The target is an XRE family transcriptional regulator from Streptomyces.

Target sequence: MELAQEVGERLRRLRQGCGLSLSELARRSGVGKGTLSELETGRRNPTLETLYALTTALEAPLSTVVGPAPVQGAAVHAVLTDRVQDAAAVSEVYRIRIQSGAVQRSAAHVPGTEEHLLVFSGTARVGPASAPFEVSPGGHARWAADVPHQYEAVGRDVEGLLVVRYPVE

Starting minibinder sequence: SKEEKEFKKLFKEYIEKAEEILKKKEAEGDDDVEDHLKILKELKEILKEDFIEIPPPRIMANIAKNFLEFIE

Modelled complex:
Amino acid sequence: MELAQEVGERLRRLRQGCGLSLSELARRSGVGKGTLSELETGRRNPTLETLYALTTALEAPLSTVVGPAPVQGAAVHAVLTDRVQDAAAVSEVYRIRIQSGAVQRSAAHVPGTEEHLLVFSGTARVGPASAPFEVSPGGHARWAADVPHQYEAVGRDVEGLLVVRYPVE
Amino acid sequence: SKEEKEFKKLFKEYIEKAEEILKKKEAEGDDDVEDHLKILKELKEILKEDFIEIPPPRIMANIAKNFLEFIE
Repeated sequence: MELAQEVGERLRRLRQGCGLSLSELARRSGVGKGTLSELETGRRNPTLETLYALTTALEAPLSTVVGPAPVQGAAVHAVLTDRVQDAAAVSEVYRIRIQSGAVQRSAAHVPGTEEHLLVFSGTARVGPASAPFEVSPGGHARWAADVPHQYEAVGRDVEGLLVVRYPVE
Repeated sequence: SKEEKEFKKLFKEYIEKAEEILKKKEAEGDDDVEDHLKILKELKEILKEDFIEIPPPRIMANIAKNFLEFIE
């Protein structure tokens, strides 16, 4: 399983580069120390939720640890298709499917992060958890992703593109 | 830059191919064509930055490529 090994190596490098022990990262992220150890050694397949918890605690974009292999969360299947850094931001483009029947809930990303969704098919219910809104086929939206936010398919699965934009300080 | 010019050219090429596919689907009576034409219209307006405030040409080209692959 190439995902788990690649993610583990990148995660360990990022953690060590920040000067954090496994215990300190576990405390900051809310991810169990045992789970973190298994992730870093490639013994556990990561979920989207766990990777965001870790990268947010490390103040890094998700793409710092995620390569082109698919990542699955509770409702969202995501494939990183590109990552671009310019003077203003790191931008990540994901091809996503939002699976009906569940809600993908995300904790706040690093400050200033925005997300943009373009819907190819289906109707998405997305945005801040306190005030989600619908995006119909052919529509697009943006929202602040540095607050708790969510993704849900209304009725049938949603296919689309998600752009995550992290401002560069 | 040379790289930015190349991505802008790719964006235009992907949009033109998507237009050709959608004209064919429209002639065939495809049920999804109206939604796809709406997406195409939004992609053509992407330079007005309605979707992403200042999208780099590489991101623009990637979005158009993914749309083209979706409708093919």

All structures and effects on binding here are computed rather than measured, reflecting how a structure prediction model judges each interface.

Trial 1 makes I39→L/N62→L in the binder. I39, on helix 2, rests against the target's L118, F120 and G138, while N62, on helix 3, hydrogen-bonds to target T81 and touches D82 and V93. The variant is about as good a predicted binder as the start, which remains the running best. L39 keeps F120 and G138, and L62 keeps only D82. The binder's R58 loses its salt bridge to target D82, but its I63 gains target L118 and V163, so gains may offset losses.

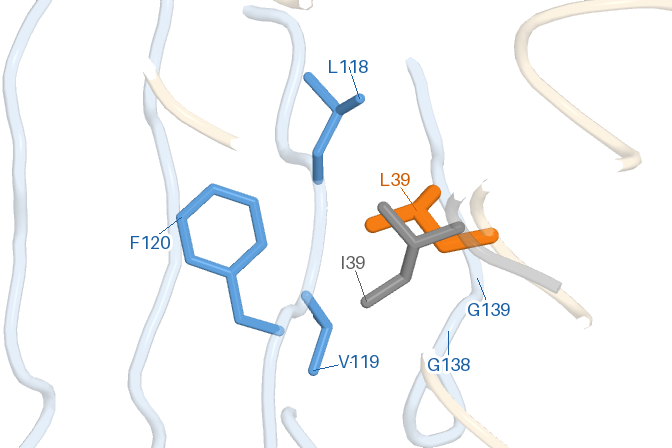
I39→L, with the old side chain gray, the new one orange, and target residues including L118, F120 and G138 blue. Here and below, any dashes link polar atoms that lie close in one sampled model; the text follows the consensus of the predictions, so the two can differ.

Trial 2 changes helix 3 with I63→W/N66→F/F70→E. I63 and N66 both touch the target's L161, and F70 lies against its F120 and E159. The result is a far poorer predicted binder, with no reliable placement on the target. Two added aromatic rings may crowd L161, and the glutamate may repel E159, but these effects cannot be separated.

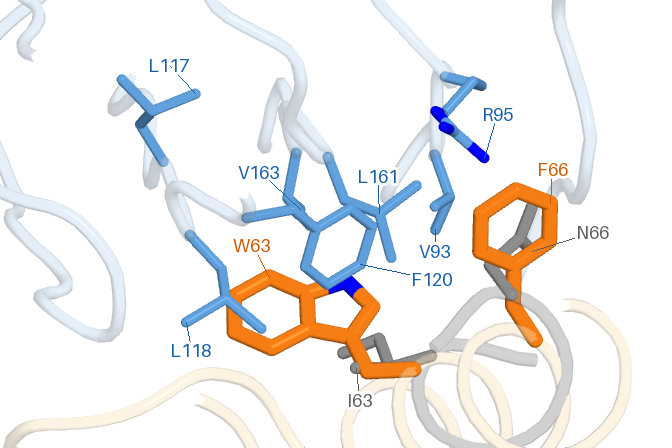
I63→W and N66→F, with target V93, R95, L118, F120 and L161.

In trial 3, R58→N/I63→V replaces a helix 3 arginine that pairs with target D82 and touches V84, and shortens the isoleucine on target L161. This is a poorer predicted binder than the start. N58 still reaches V84 and V63 still reaches L161, but the salt bridge is gone. That loss may contribute, though trial 1 loses the same bridge at no net cost.

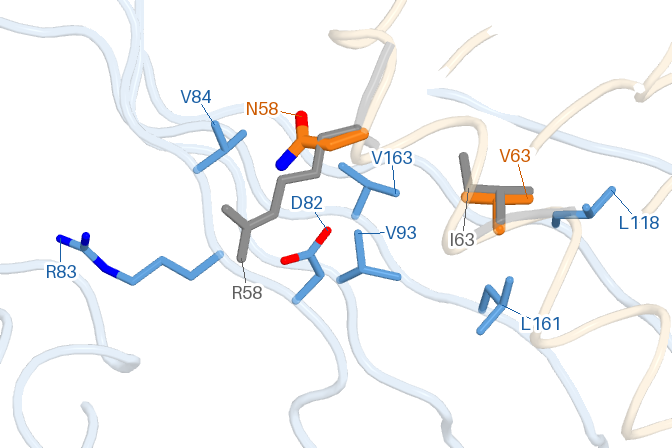
R58→N and I63→V, with target D82, V84 and L161.

Trial 4, I63→K/N66→S, alters both binder residues that meet the target's L161. It gives a much poorer predicted binder whose position on the target is uncertain. A likely reason is that lysine brings a charge onto a nonpolar patch, where it would shed water without finding a partner.

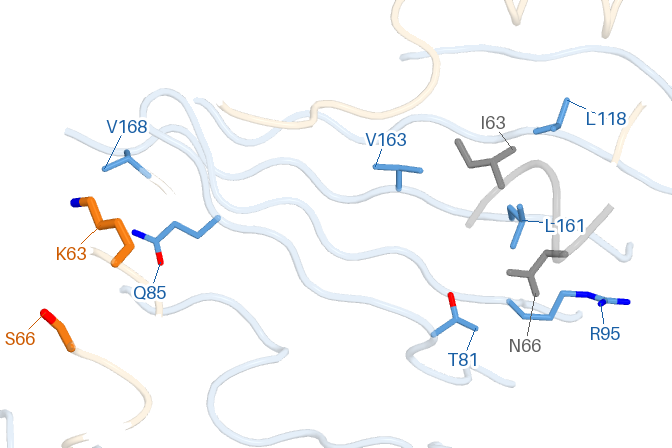
I63→K and N66→S laid onto the earlier design's pose, with target T81, R95, L118 and L161.

Trial 5 combines K38→Q/F51→Y/I63→R. K38 on helix 2 touches target G138, the loop residue F51 touches target H140, and I63 sits on target L161. The variant is a far poorer predicted binder, and its contacts cannot be assigned with confidence. A positive charge at position 63 is again a plausible cause, although the other two mutations may share the blame.

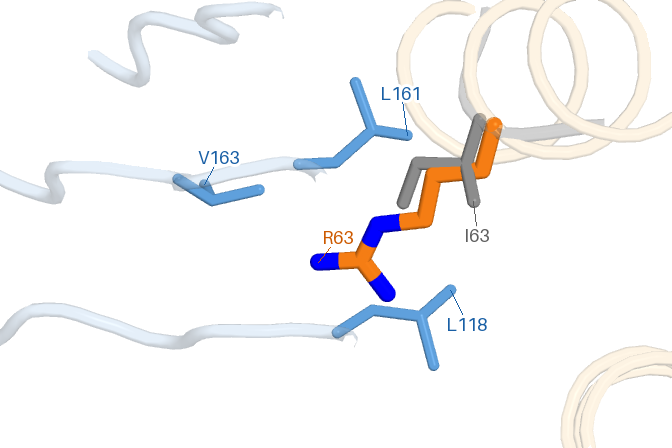
I63→R laid onto the earlier design's pose, with target L118, L161 and V163.

Trial 6 makes I63→S/F67→E, at helix 3 residues that cover the target's L161 and F120 respectively. A much poorer predicted binder results, with no dependable bound arrangement. Putting a hydroxyl and a carboxylate in place of two nonpolar side chains probably spoils the match to this hydrophobic part of the target's strands.

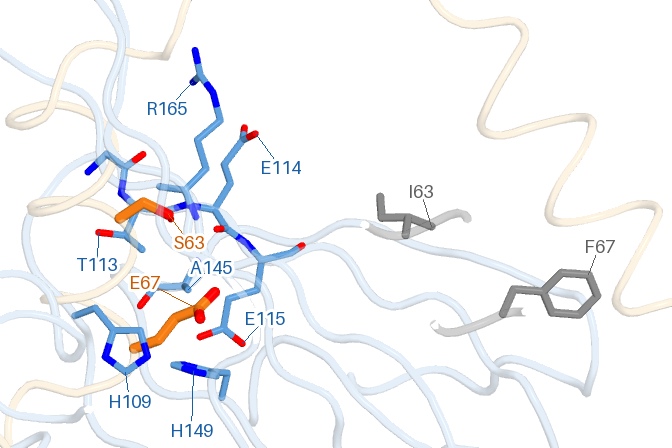
I63→S and F67→E laid onto the earlier design's pose, with target H109, E114, H149 and R165.

Trial 7 turns to helix 2 with D35→T/K38→T. D35 leans on the target's P137, and K38 on its G138. The variant is neither a better nor a poorer predicted binder, so the start is still the running best. Each threonine keeps its predecessor's contact, suggesting that this proline and glycine do not need charged partners.

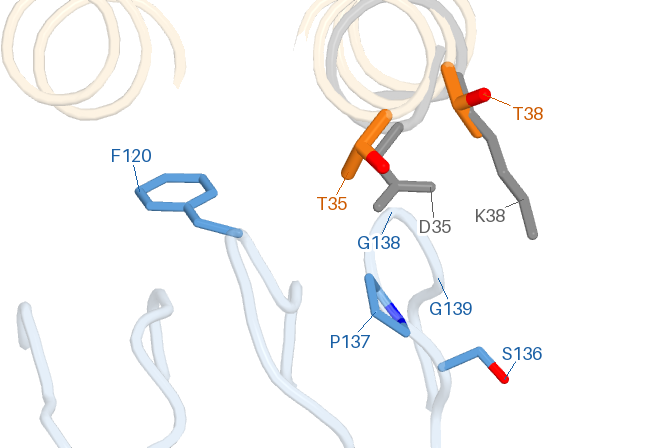
D35→T and K38→T, with target P137 and G138.

Trial 8 tests I52→K/I63→A. I52 is a loop residue with no steady target contact, and I63 rests on target L161. The pair makes a poorer predicted binder. K52 finds no partner, and A63 only grazes target F120 and L161. Elsewhere, binder E42 loses its hydrogen bond to target H140, and binder N62 loses contact with target D82. The cost could come from the lysine, from lighter packing in this particular setting, or from both.

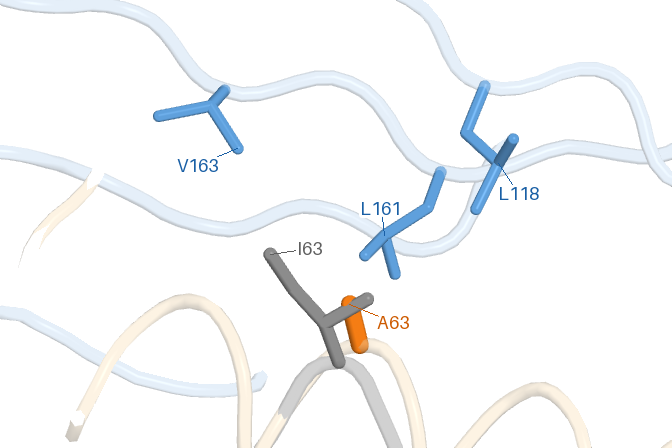
I63→A, with target L118, L161 and V163.

Trial 9 introduces K38→A/P55→A. K38 touches target G138, while P55, in the loop before helix 3, has no lasting contact. This variant is a better predicted binder and becomes the running best. A38 brushes target P137 and G138, A55 brushes target R165, and the binder's I39 shifts from G138 to P137. Such light contacts explain little. Removing the long lysine may let helix 2 settle, or removing the proline may relax the loop.

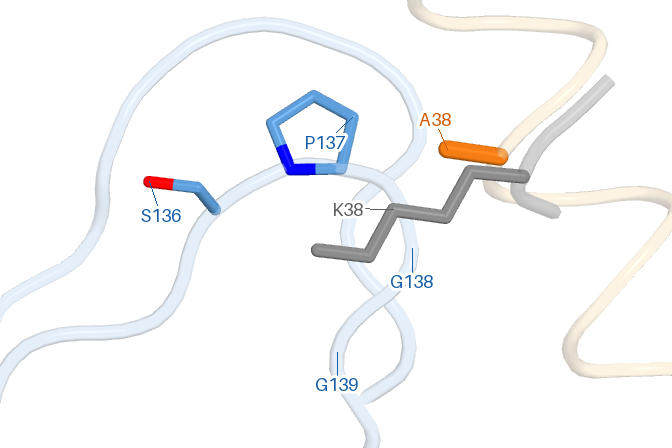
K38→A, with target S136, P137, G138 and G139.

Trial 10 adds I39→V/N66→L to that design, in which I39 touches target F120 and P137 and N66 touches target L161. As a predicted binder it is level with the running best, and neither mutation is kept. V39 adds target G138, L66 adds target T81, and binder D35 pairs with target R156, while binder N62 leaves target D82. Both side chains seem to fit, but the extra contacts bring no clear gain.

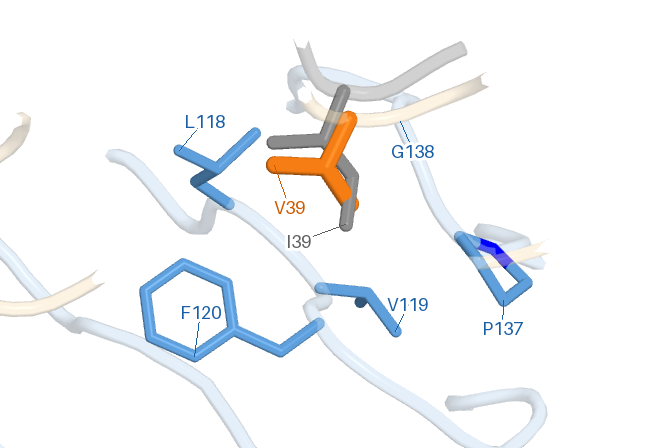
I39→V, with target F120, P137 and G138.

Trial 11 makes I39→V/E42→K/I63→A. I39 lies on target F120 and P137, E42 on helix 2 meets target G138 and H140, and I63 touches target L161. The combination is a better predicted binder, and all three mutations join the running best. V39 adds G138, K42 keeps only G138, and A63 lightly touches target L118, F120 and L161. Along helix 3, N66 gains target R95 and F120 and F70 gains target S121, while I59 leaves target V84 and S91. Smaller side chains may let the helix tilt toward F120. Since A63 also appears in the poorer variant of trial 8, its value probably depends on the accompanying mutations.

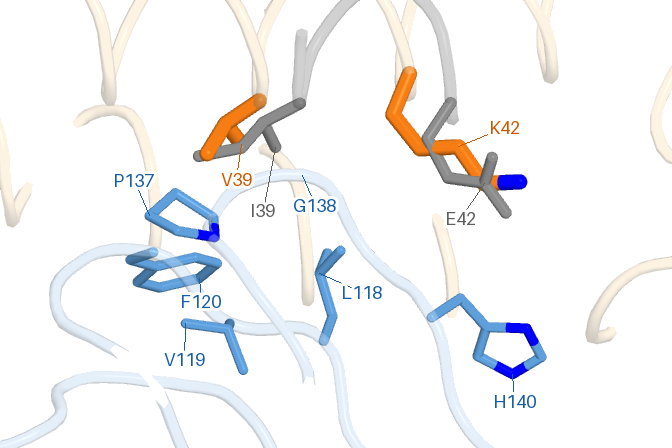
I39→V and E42→K, with target F120, P137, G138 and H140.

In trial 12 the mutations are P56→E/N66→L. The loop residue P56 has no steady contact, and N66 now lies against the target's R95, F120 and L161. The outcome is a better predicted binder, which takes over as the running best. L66 keeps those contacts and adds target T81, and the binder's K42 and I46 both reach target H140. Leucine plausibly suits the nonpolar F120 and L161 better than asparagine does, although it comes with no gain in trial 10 and is not tested alone. The improvement comes despite like charges approaching, with binder E56 near target D86 and binder E53 near target E114.

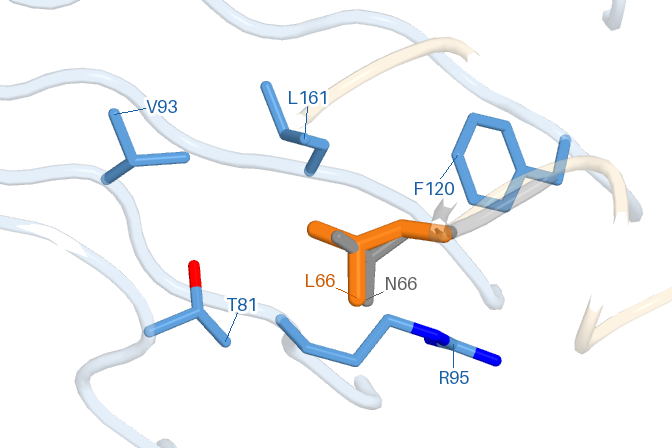
N66→L, with target T81, R95, F120 and L161.

Trial 13 tries I54→L/E72→Q. I54, in the loop, nestles against target H116 and V163, and the terminal E72 has no regular partner. Compared with the running best, this is a poorer predicted binder. L54 keeps H116 but trades V163 for target H140, and binder E53 loses a salt bridge to target R142, though the bridge from binder D35 to target R156 appears. Leucine's different branching may shift the loop unfavorably.

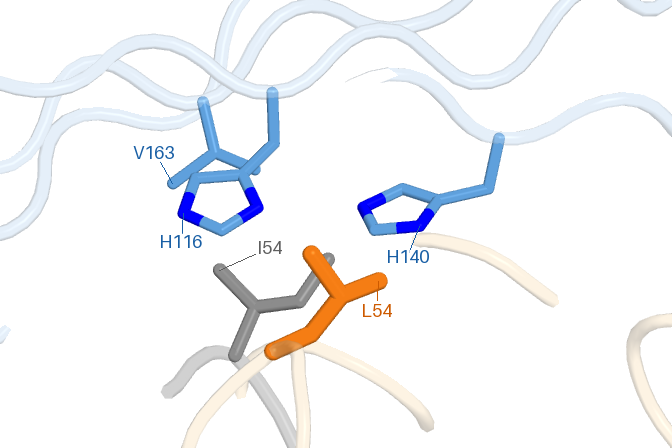
I54→L, with target H116, H140 and V163.

Trial 14 makes I54→L/L66→D. I54 touches target H116 and V163, and L66 spans target T81, R95, F120 and L161. It too yields a poorer predicted binder. L54 keeps both contacts and adds target H140, which the binder's K42 and I46 lose. D66 gives up T81 and forms no salt bridge with R95. A carboxylate beside F120 and L161 is probably costly, but I54→L is common to this trial and the previous one and may also contribute.

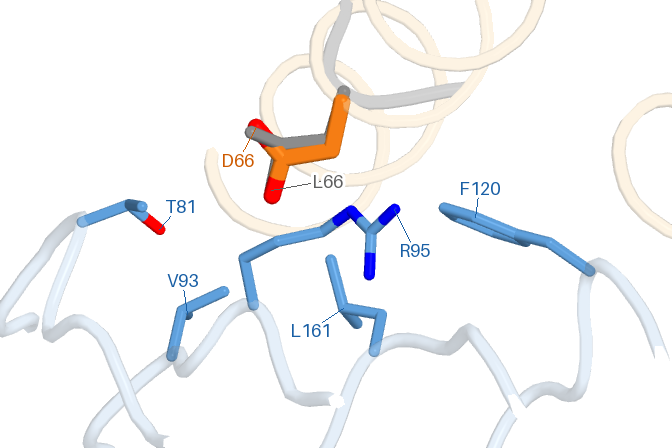
L66→D, with target T81, R95, F120 and L161.

Trial 15, E6→K/L37→K, changes one residue on helix 1 and one on helix 2, neither in steady contact with the target. The variant is a comparable predicted binder, and the running best stands. Neither lysine engages the target, and the only contact lost is between binder V39 and target G138, which fits with both positions lying outside the interface.

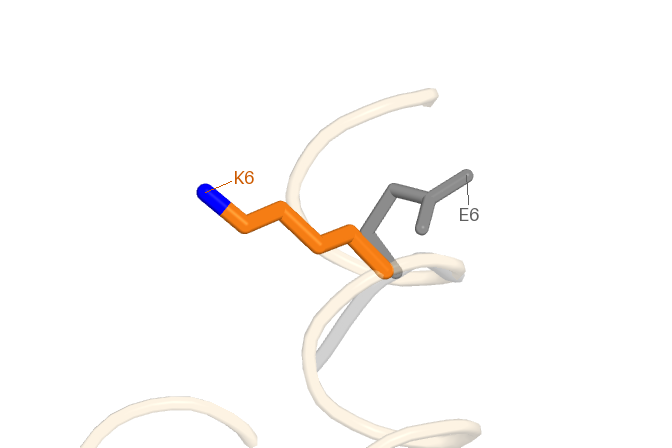
E6→K, with no target residue close enough to be drawn.

Trial 16 brings in E53→W/L66→W/F70→H. In the loop, E53 pairs with target R142, touches R165 and sits near E114. L66 covers target T81, R95, F120 and L161, and F70 covers target F120, S121 and E159. This is a far poorer predicted binder. W53 lies on target H116, V163 and R165, W66 swaps T81 for a hydrogen bond to the backbone of target G160, and H70 hydrogen-bonds to E159 but leaves S121. New salt bridges form elsewhere, to target R156 and R95. The lost R142 bridge, the bulk of the tryptophans or the more polar ring at position 70 may outweigh these additions.

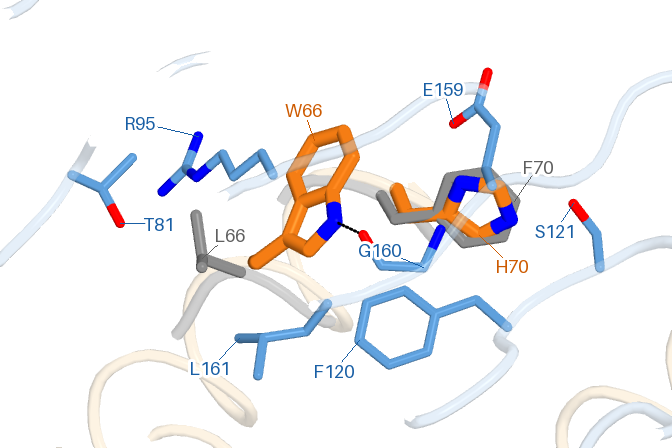
L66→W and F70→H, with target R95, F120, E159, G160 and L161.

Trial 17 tests V39→Q/I59→L/N62→K. V39 sits among target F120, P137 and G138, I59 touches target V93, and N62 hydrogen-bonds to target T81. The variant comes out a much poorer predicted binder and cannot be placed reliably. Position 39 has accepted isoleucine, leucine and valine, so a polar glutamine may fit badly there. Lysine at 62 or the altered branching at 59 could also unsettle helix 3.

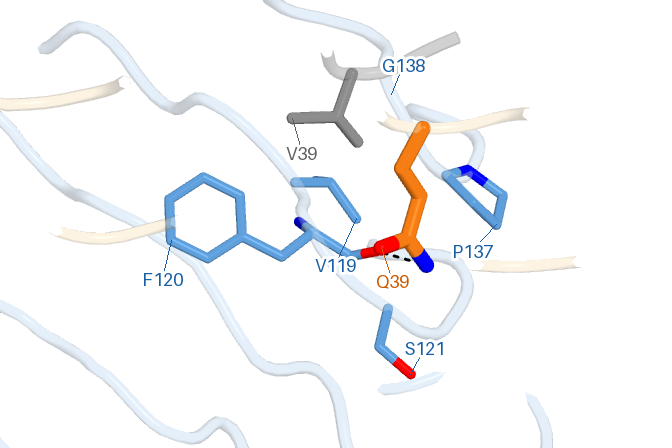
V39→Q, with target F120, P137 and G138.

Trial 18 reverses two charges with K17→E/E49→K, on helix 1 and in the loop, where neither residue steadily touches the target. The result is a far poorer predicted binder. The new side chains make no steady contact either. The binder's K42 and I46 come away from target H140, its E53 moves away from target E114, and its D35 pairs with target R156. These changes do not explain so large a drop, and an indirect effect on the binder's fold or loop is only a possibility.

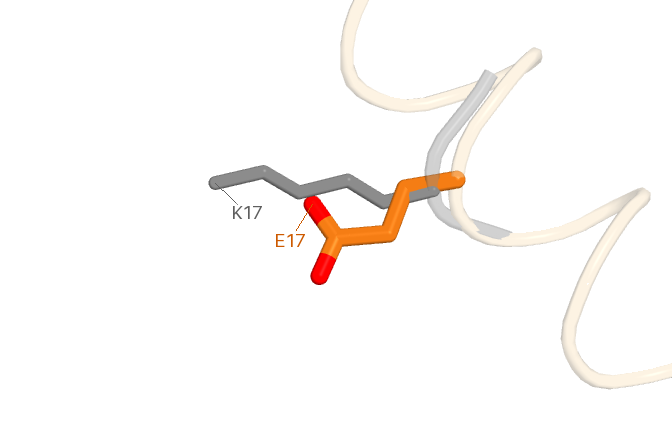
K17→E, with no target residue near enough to be shown.

The best design overall comes from trial 12. It carries K38→A/I39→V/E42→K/P55→A/P56→E/I63→A/N66→L and is a far better predicted binder than the start, with a confidently modelled interface.

Final sequence: SKEEKEFKKLFKEYIEKAEEILKKKEAEGDDDVEDHLAVLKKLKEILKEDFIEIAEPRIMANAAKLFLEFIE

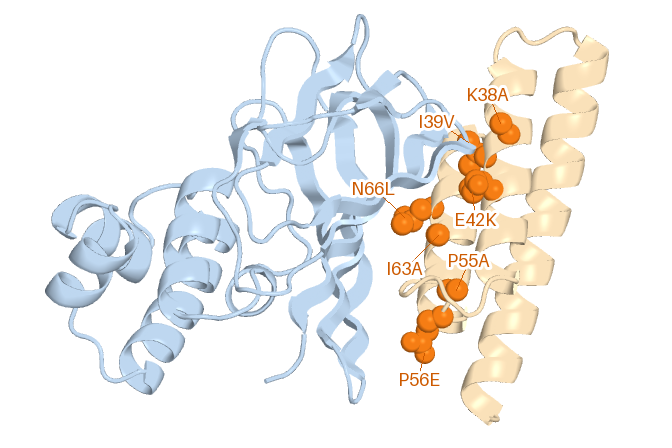
The whole final complex, with the target pale blue, the binder pale orange and the side chains that differ from the start as orange spheres.

The predictions favor a binder that covers the target's nonpolar strand surface, around L118, F120 and L161, with hydrophobic side chains of fitting size. On binder helix 3, that means leucine at 66, phenylalanines at 67 and 70 against target F120, and isoleucine at 59 against target V93. Position 63 suits a nonpolar residue of modest size, with alanine serving well alongside V39 and K42. On helix 2, position 39 favors an aliphatic side chain, I46 meets target L118 and H140, and positions 35 and 38 need no charge. In the loop, the favored design keeps I54 against target H116 and V163 and has no proline at 55 or 56. Its polar contacts join binder R58 to target D82, binder N62 to target T81, and binder E53 to target R142.

The predictions disfavor variants with a charged, polar or very large residue at binder position 63, with aspartate, serine or an aromatic ring at 66, with glutamate at 67 or 70, with glutamine at 39, or with leucine at 54. Because every trial changes several residues, each of these preferences is an inference. Extra hydrogen bonds and salt bridges do not by themselves make a better predicted binder, and charge reversals outside the interface are not always harmless.